# Editing a minibinder against a cohesin domain-containing protein

The target was a cohesin domain-containing protein from Gemmatimonadota.

Target sequence: MMHFAQRVPVLVALAVSLTGVGCRDAGNVVQALGQPVPKSVTPVTSVALSGSNAIVTLVLDLRGDVGKIGSFTGRLRFDPAAMTYVGEIGIDDGTLRVSNPGTGEIRVAGASASGINAAVLASFRFVATDTTALRRITFAIEELHELSHANLQPIVRSAAARPLK

Starting binder sequence: MSELEKIREYARVLKGKVEELMRRRRRDREEDEEEFRKLKYVFRALRRVFRFVEDDGDEEERRAKREVEELLEEIEELLEELEEEMRR

In silico complex, binder last:
């Protein structure tokens, strides 16, 4: 008899672990055994590319004991000469999202009564005529709150462009 | 669906939840206070998202935006009333 209760929650965590940052993680693991991890939030992007079609997903990299995310506002910036915005990809997770695209930028806001998945704040589809432009995409958080309404902006760190995968 | 339509729908649902809490408020004080805090948070988050709606539409869109403003004002008044009742 197989028990299916344990089959699902691990995949997302394993994907993050496999990104190849192991040397620094080894040092941090040794220190973390005796010390709490300081809280921080780093806005980043995750890009899935198939030919010229790019799906850009907005992500919060959470460190430490950060509570559930309740709402955010932010900006995705991109090179409009090299990338054409197509549309927002619907995510059926109960989060209200509003996006306002402009030239070379998308302003986005989201809110949830039950919590927003930090791995998928929002997701957008582009056509990239020059895929090297994907390395110049930036994501910045302008407002961020826990479900408890606690303001997380003070622990938001500067976004860095993620390597293309 | 337009961004205003999504916000209007969410505002209607939120208003209903506040009204329901007002009808139930005497069953469990701790549970009611926790629900009230969640509804206040959701209201503030919705108002923040509504600020992202640009004021660049025709007369029909401006009317729809005013309808959402009225809904948000109603919700705020209900939350204030409920807060006063819970302090008594």

All structures and binding effects described here came from computation, not from experiment.

## Step 1: R48K

Arg48, on the binder's second helix, formed a hydrogen bond with target Ser71 and a salt bridge with Glu143. Replacing it with lysine was computed to be favorable, and the variant became the baseline. Lys48 kept the salt bridge, packed against target Thr73 and Glu143, and hydrogen-bonded to His145. Elsewhere, binder Tyr10 gained a hydrogen bond to the backbone of target Ala113, and binder Tyr41 reached target Ser148. The slimmer cation probably fitted this polar patch more easily.

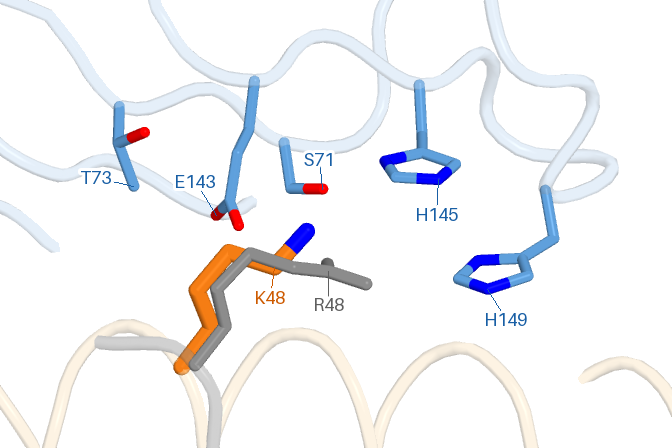
R48K near target Ser71, Thr73, Glu143, His145 and His149, with the old side chain in gray, the new one in orange and target residues in blue. Here and below, any dashes link polar atoms that lie close in one sampled model; a bond that most other predictions lack is treated as absent in the text.

## Step 2: V53A

Binder Val53, in the loop after the second helix, only grazed target Val98. Trimming it to alanine was computed to be strongly unfavorable, and the edit was dropped. No reliable bound arrangement emerged. So slight a contact did not explain the loss, although valine may have helped to shape the loop.

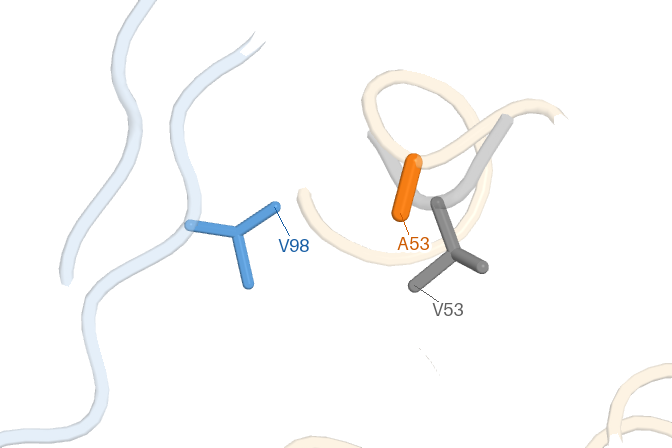
V53A beside target Val98.

## Step 3: F52M

Binder Phe52, at the end of the second helix, lay against target Thr73, Val98 and Arg107 through Ala109, while its backbone hydrogen-bonded to Asn100. Methionine here was computed to be highly unfavorable and was not kept. The complex could no longer be modelled with confidence. A flexible, unbranched chain may have been a poor match for this strand surface, despite being hydrophobic.

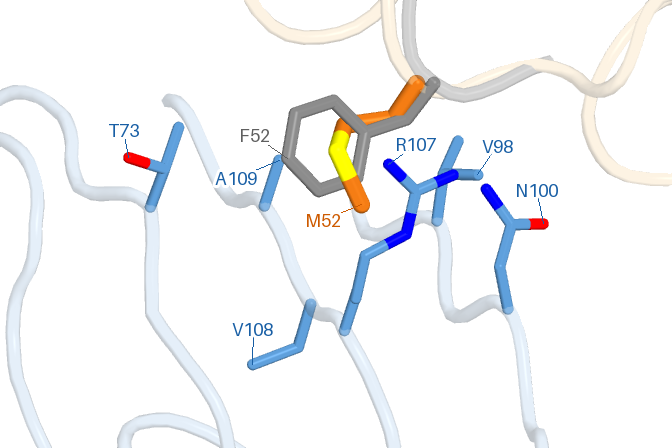
F52M with target Thr73, Val98, Asn100, Arg107, Val108 and Ala109.

## Step 4: Y41R

On the second helix, binder Tyr41 rested against target loop residues Ser148 and His149. The change to arginine was computed to be very unfavorable, so tyrosine stayed. The binder's placement became uncertain, suggesting that a long, charged chain could not stand in for the ring against this loop.

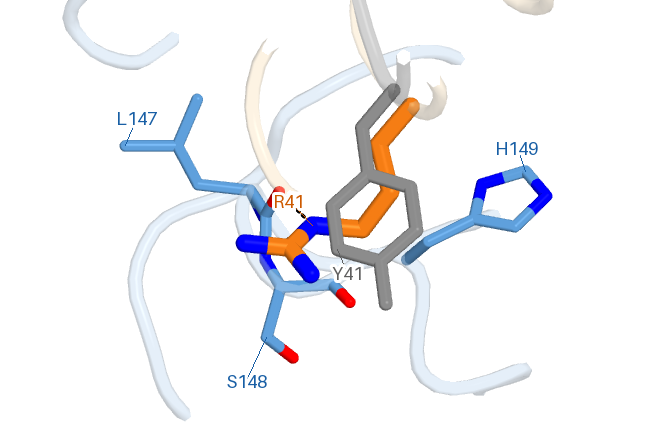
Y41R near target Leu147, Ser148 and His149.

## Step 5: E54G

Binder loop residue Glu54 packed against target Asn100. Glycine in its place was computed to be unfavorable and was discarded. No dependable binding geometry was found. Removing the side chain may have both cost that contact and loosened the loop.

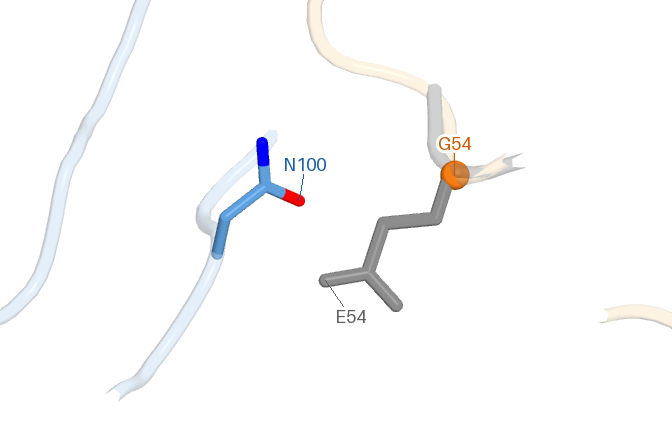
E54G beside target Asn100, with the variant laid onto the earlier design's pose.

## Step 6: E3N

Glu3, on the binder's first helix, sat close to the like-charged target Glu88. The switch to asparagine was computed to be favorable and was carried forward. Asn3 packed against target Val98 and hydrogen-bonded to Asn100 and the Ser99 backbone. Binder Lys6 gained a salt bridge with target Glu88 and a hydrogen bond to the Arg97 backbone, and binder Ile7 met target Val98. Binder Val49 and Glu54 lost contact with target Ala111 and Asn100, respectively. Relief of charge repulsion probably let the first helix settle against the target's strand.

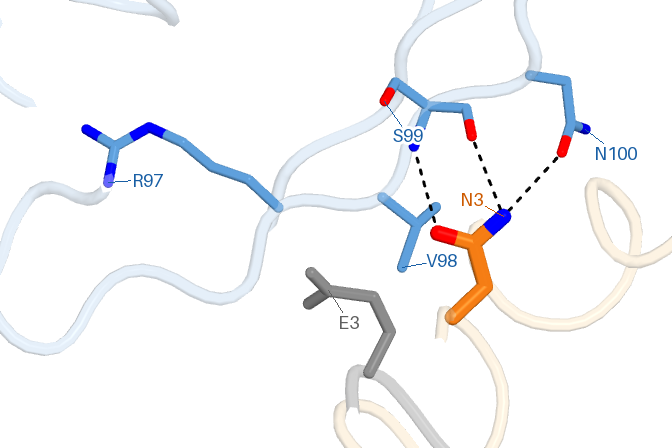
E3N with target Arg97, Val98, Ser99 and Asn100.

## Step 7: K17D

Binder Lys17, farther along the first helix, had no persistent contact with the target. Reversing its charge with aspartate was computed to be neutral, and the baseline stood. Asp17 made no lasting contact either, consistent with a position outside the interface.

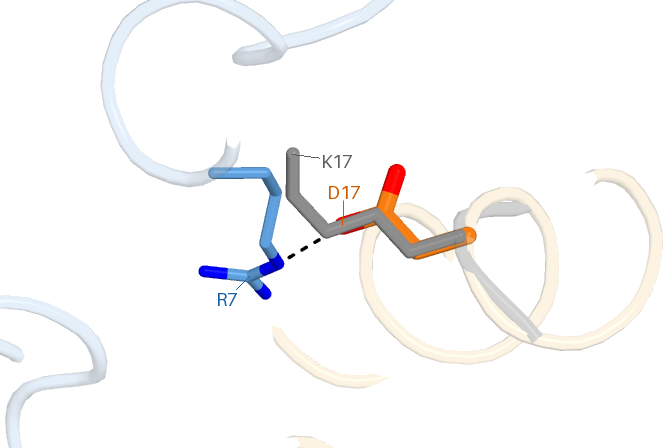
K17D and target Arg7, with the old binder laid onto the new pose.

## Step 8: K6L

Binder Lys6 paired with target Glu88 and hydrogen-bonded to the Arg97 backbone. Leucine was computed to be unfavorable here and was not adopted. It packed against target Leu96 but could make neither polar interaction. Binder Asn3 also lost its hydrogen bonds and Ile7 its contact with target Val98, although binder Glu54 regained target Asn100. Lysine appeared to anchor the first helix in a way that hydrophobic contact could not replace.

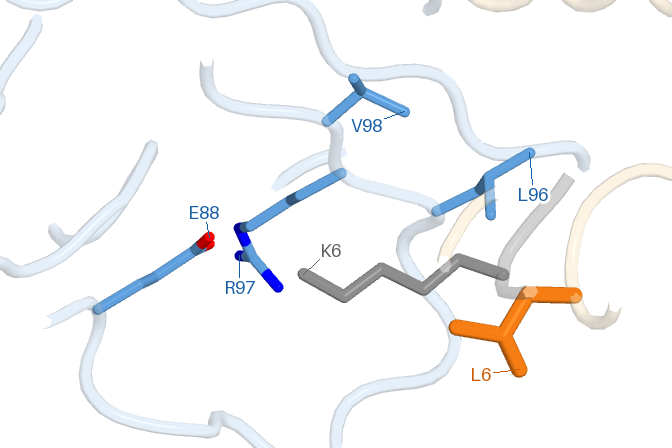
K6L with target Glu88, Leu96, Arg97 and Val98.

## Step 9: F52V

In the baseline, binder Phe52 covered target Thr73 and Arg107 through Ala109, with its backbone bonded to Asn100. Substituting valine was computed to be favorable, giving a new baseline. Val52 kept the backbone hydrogen bond and packed against target Thr73, Val98, Arg107 and Ala109. Binder Val49 recovered target Ala111, while binder Asn3 lost its bond to target Asn100. A compact, branched side chain may have seated the helix more snugly. Given the methionine result, shape seemed to matter more than hydrophobicity alone.

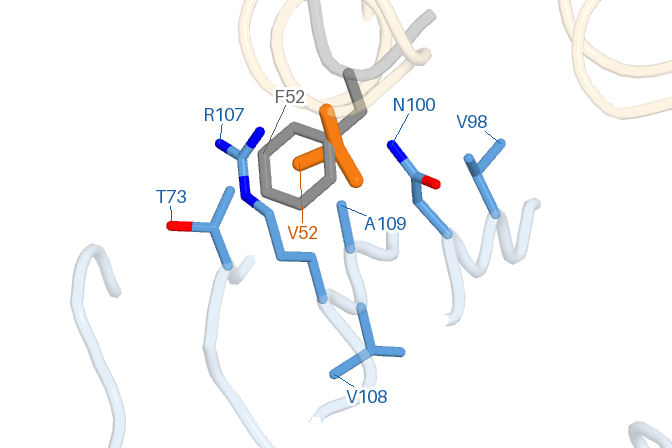
F52V with target Thr73, Val98, Asn100, Arg107, Val108 and Ala109.

## Step 10: A45H

Ala45, on the binder's second helix, lightly brushed target Gly70, Ser71 and Ala111. Histidine was computed to leave binding essentially unchanged and was not retained. It packed against target Gly70, Ser71 and His149 and hydrogen-bonded to Ser71 and the backbone of Glu146 and Leu147. However, binder Lys48 lost its own hydrogen bond to target Ser71, which may have offset the gains.

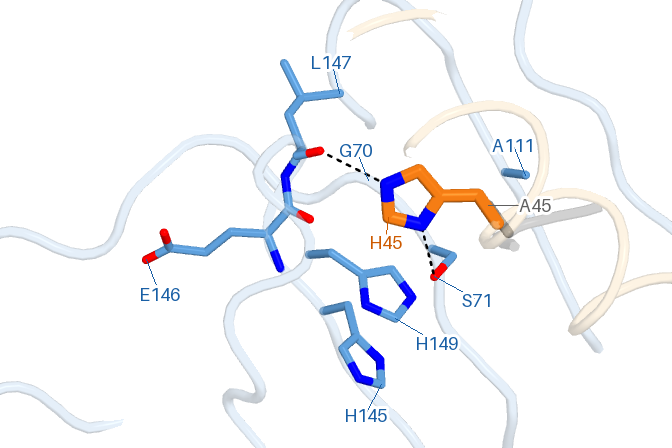
A45H among target Gly70, Ser71, Ala111, His145, Glu146, Leu147 and His149.

## Step 11: Y41L

Binder Tyr41, still lying against target Ser148 and His149, was changed to leucine. The edit was computed to be markedly unfavorable and was rejected. Leu41 touched only His149. Binder Lys48 no longer packed against target Ser71 and Thr73, and binder Val49 lost target Ala111. As with arginine, a bulky substitute without a ring seemed to fit poorly, here disturbing contacts along the helix.

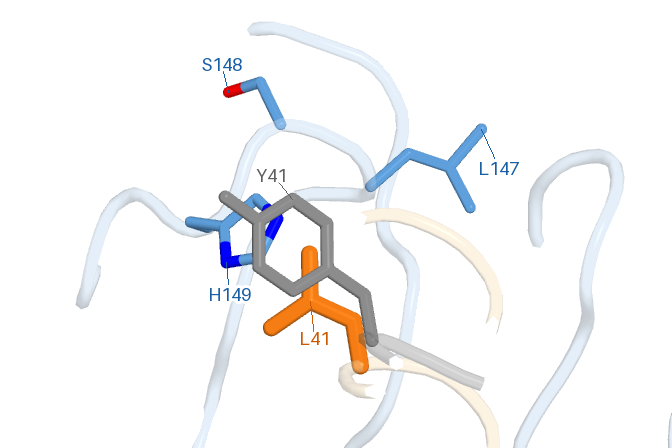
Y41L near target Leu147, Ser148 and His149.

## Step 12: A45D

Binder Ala45, with its faint contacts to target Gly70, Ser71 and Ala111, was replaced by aspartate. This was computed to be favorable, and Asp45 entered the baseline. It packed against target Ser71 and hydrogen-bonded to Ser71 and His149. Unlike histidine, the short carboxylate added bonds without costing binder Lys48 its own, which probably accounted for the difference.

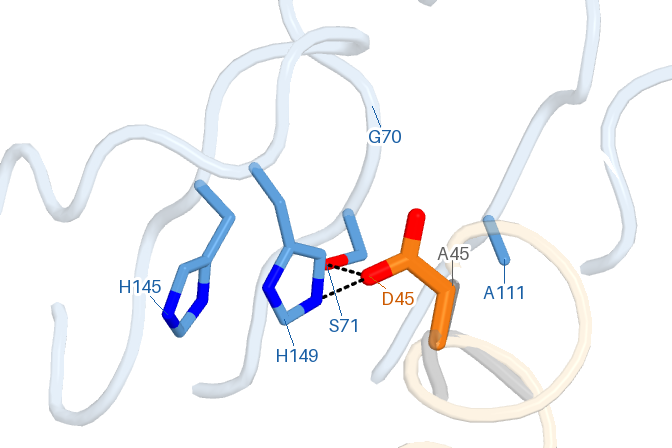
A45D among target Gly70, Ser71, Ala111, His145 and His149.

## Step 13: K48H

Binder Lys48 now hydrogen-bonded to target Ser71 and His145 and packed against Ser71, Thr73 and Glu143. An exchange for histidine was computed to be unfavorable, so lysine remained. His48 made only glancing contact with those residues and with target His149. The shorter, largely neutral ring probably lacked the reach and charge that this site preferred.

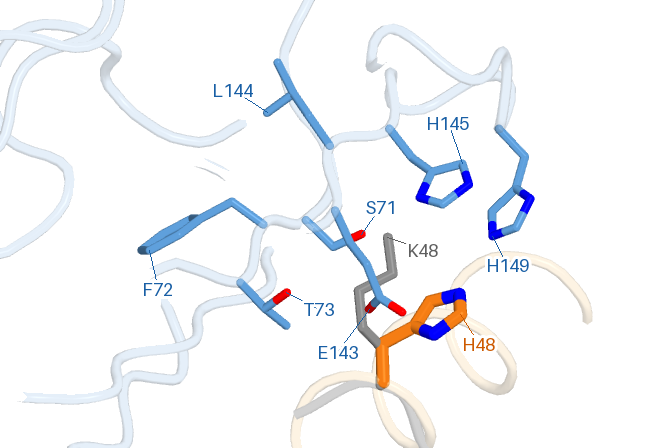
K48H with target Ser71, Phe72, Thr73, Glu143, Leu144, His145 and His149.

## Step 14: A64I

Ala64, on the binder's third helix, had no stable contact with the target. Isoleucine was computed to make no appreciable difference and was not kept. It too stayed clear of the interface, so its added bulk presumably had nothing on the target to engage.

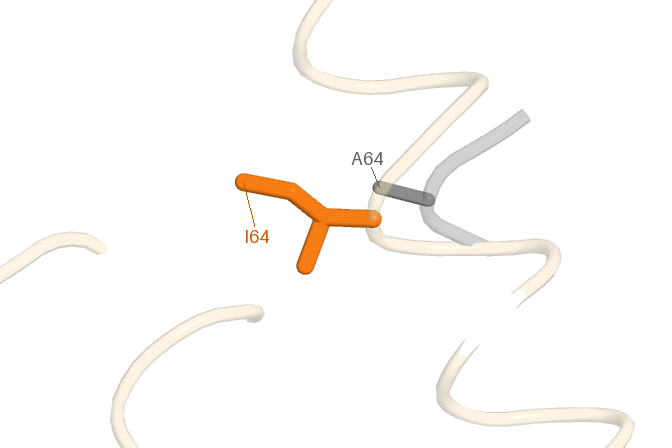
A64I, with no target residue close enough to be drawn.

## Step 15: Y41G

Glycine was placed at binder position 41, where tyrosine contacted target Ser148 and His149. The result was computed to be unfavorable, and the baseline was unchanged. Gly41 scarcely reached His149, binder Asp45 lost its hydrogen bond to that residue, and binder Val52 lost contact with target Val108. The ring may have helped to hold His149 in place. The penalty was milder than for arginine or leucine, perhaps because an empty space was less disruptive than an ill-fitting side chain.

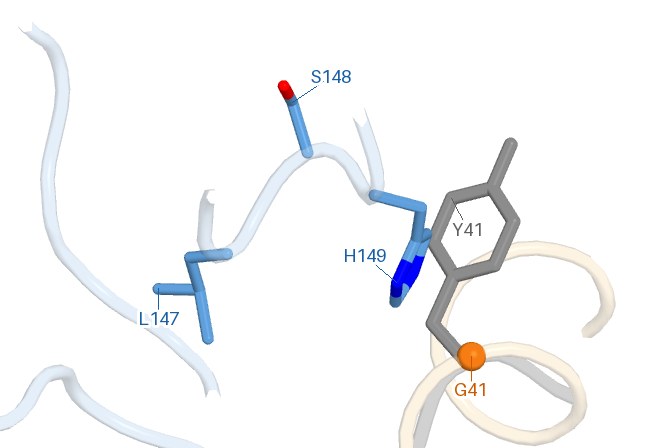
Y41G near target Leu147, Ser148 and His149.

## Step 16: I7K

Ile7, on the binder's first helix, packed against target Leu96 and Val98. Lysine was computed to be severely unfavorable and was set aside. The modelling yielded no trustworthy complex, plausibly because a charge was being pressed against a hydrophobic patch.

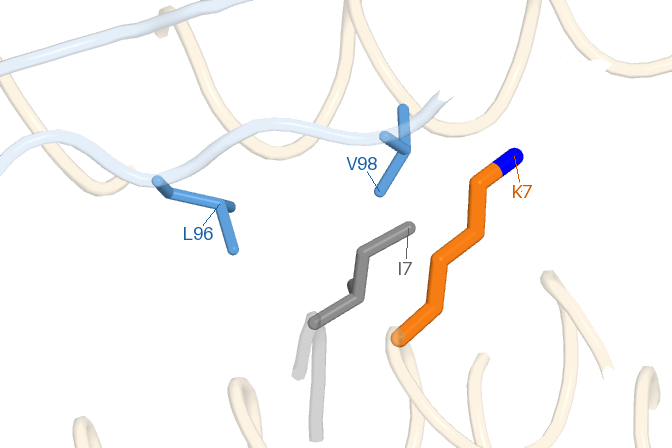
I7K beside target Leu96 and Val98.

## Step 17: R44Q

Binder Arg44, on the second helix, leaned against target His149. With glutamine, binding was computed to be about the same, and arginine was retained. Gln44 kept the packing and added a hydrogen bond to His149. A positive charge thus seemed dispensable here, and the new bond brought no evident benefit.

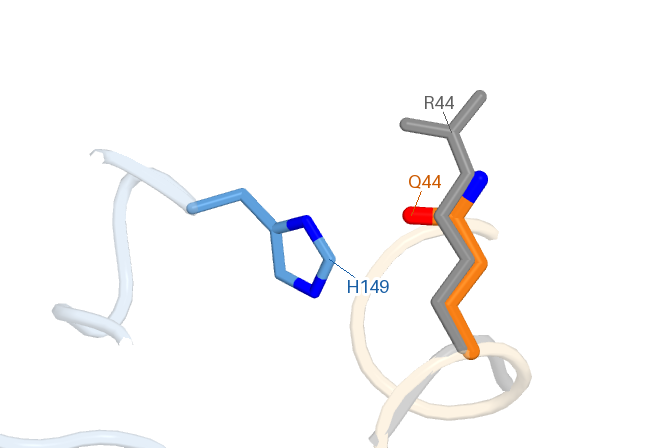
R44Q beside target His149.

## The resulting design

The best design carried E3N+A45D+R48K+F52V. Together, these edits were computed to be strongly favorable relative to the start, and the interface was predicted with confidence.

Final binder sequence: MSNLEKIREYARVLKGKVEELMRRRRRDREEDEEEFRKLKYVFRDLRKVFRVVEDDGDEEERRAKREVEELLEEIEELLEELEEEMRR

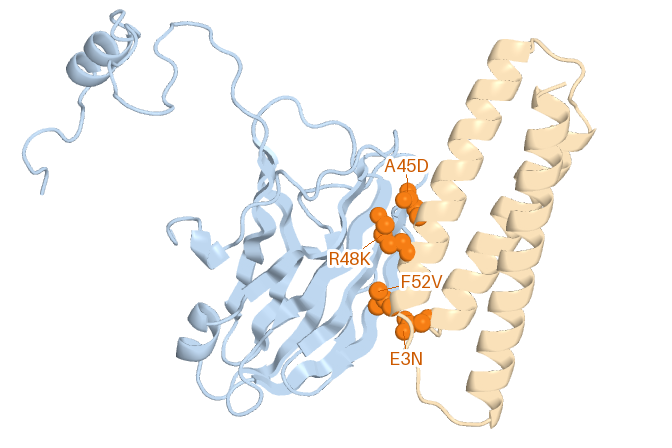
The final complex, with the target in pale blue, the binder in pale orange and side chains that differ from the start as orange spheres.

## What the predictions favored

The predictions favored hydrophobic side chains over the target's strands. Binder Ile7, Tyr10, Val49 and Val52 together covered target Leu96, Val98 and the stretch from Arg107 to Ala111, with binder Val42 on target Ala113. Position 52 did best with a compact, branched residue.

Polar residues flanked this core. Near target Glu88, the preference was for neutral asparagine at binder position 3 and lysine at 6. Around target Ser71, Glu143, His145 and His149, it was for a short carboxylate at binder position 45, lysine at 48 and the tyrosine ring at 41. Binder Arg51 supplied the final model's salt bridge to target Glu143.

The predictions argued against an acidic residue at binder position 3, a charge at 7, leucine at 6, histidine at 48, methionine at 52, any tested replacement for Tyr41, and trimming loop residues Val53 or Glu54. Positions 17, 44 and 64 tolerated the edits tried, and added contacts alone did not ensure better predicted binding.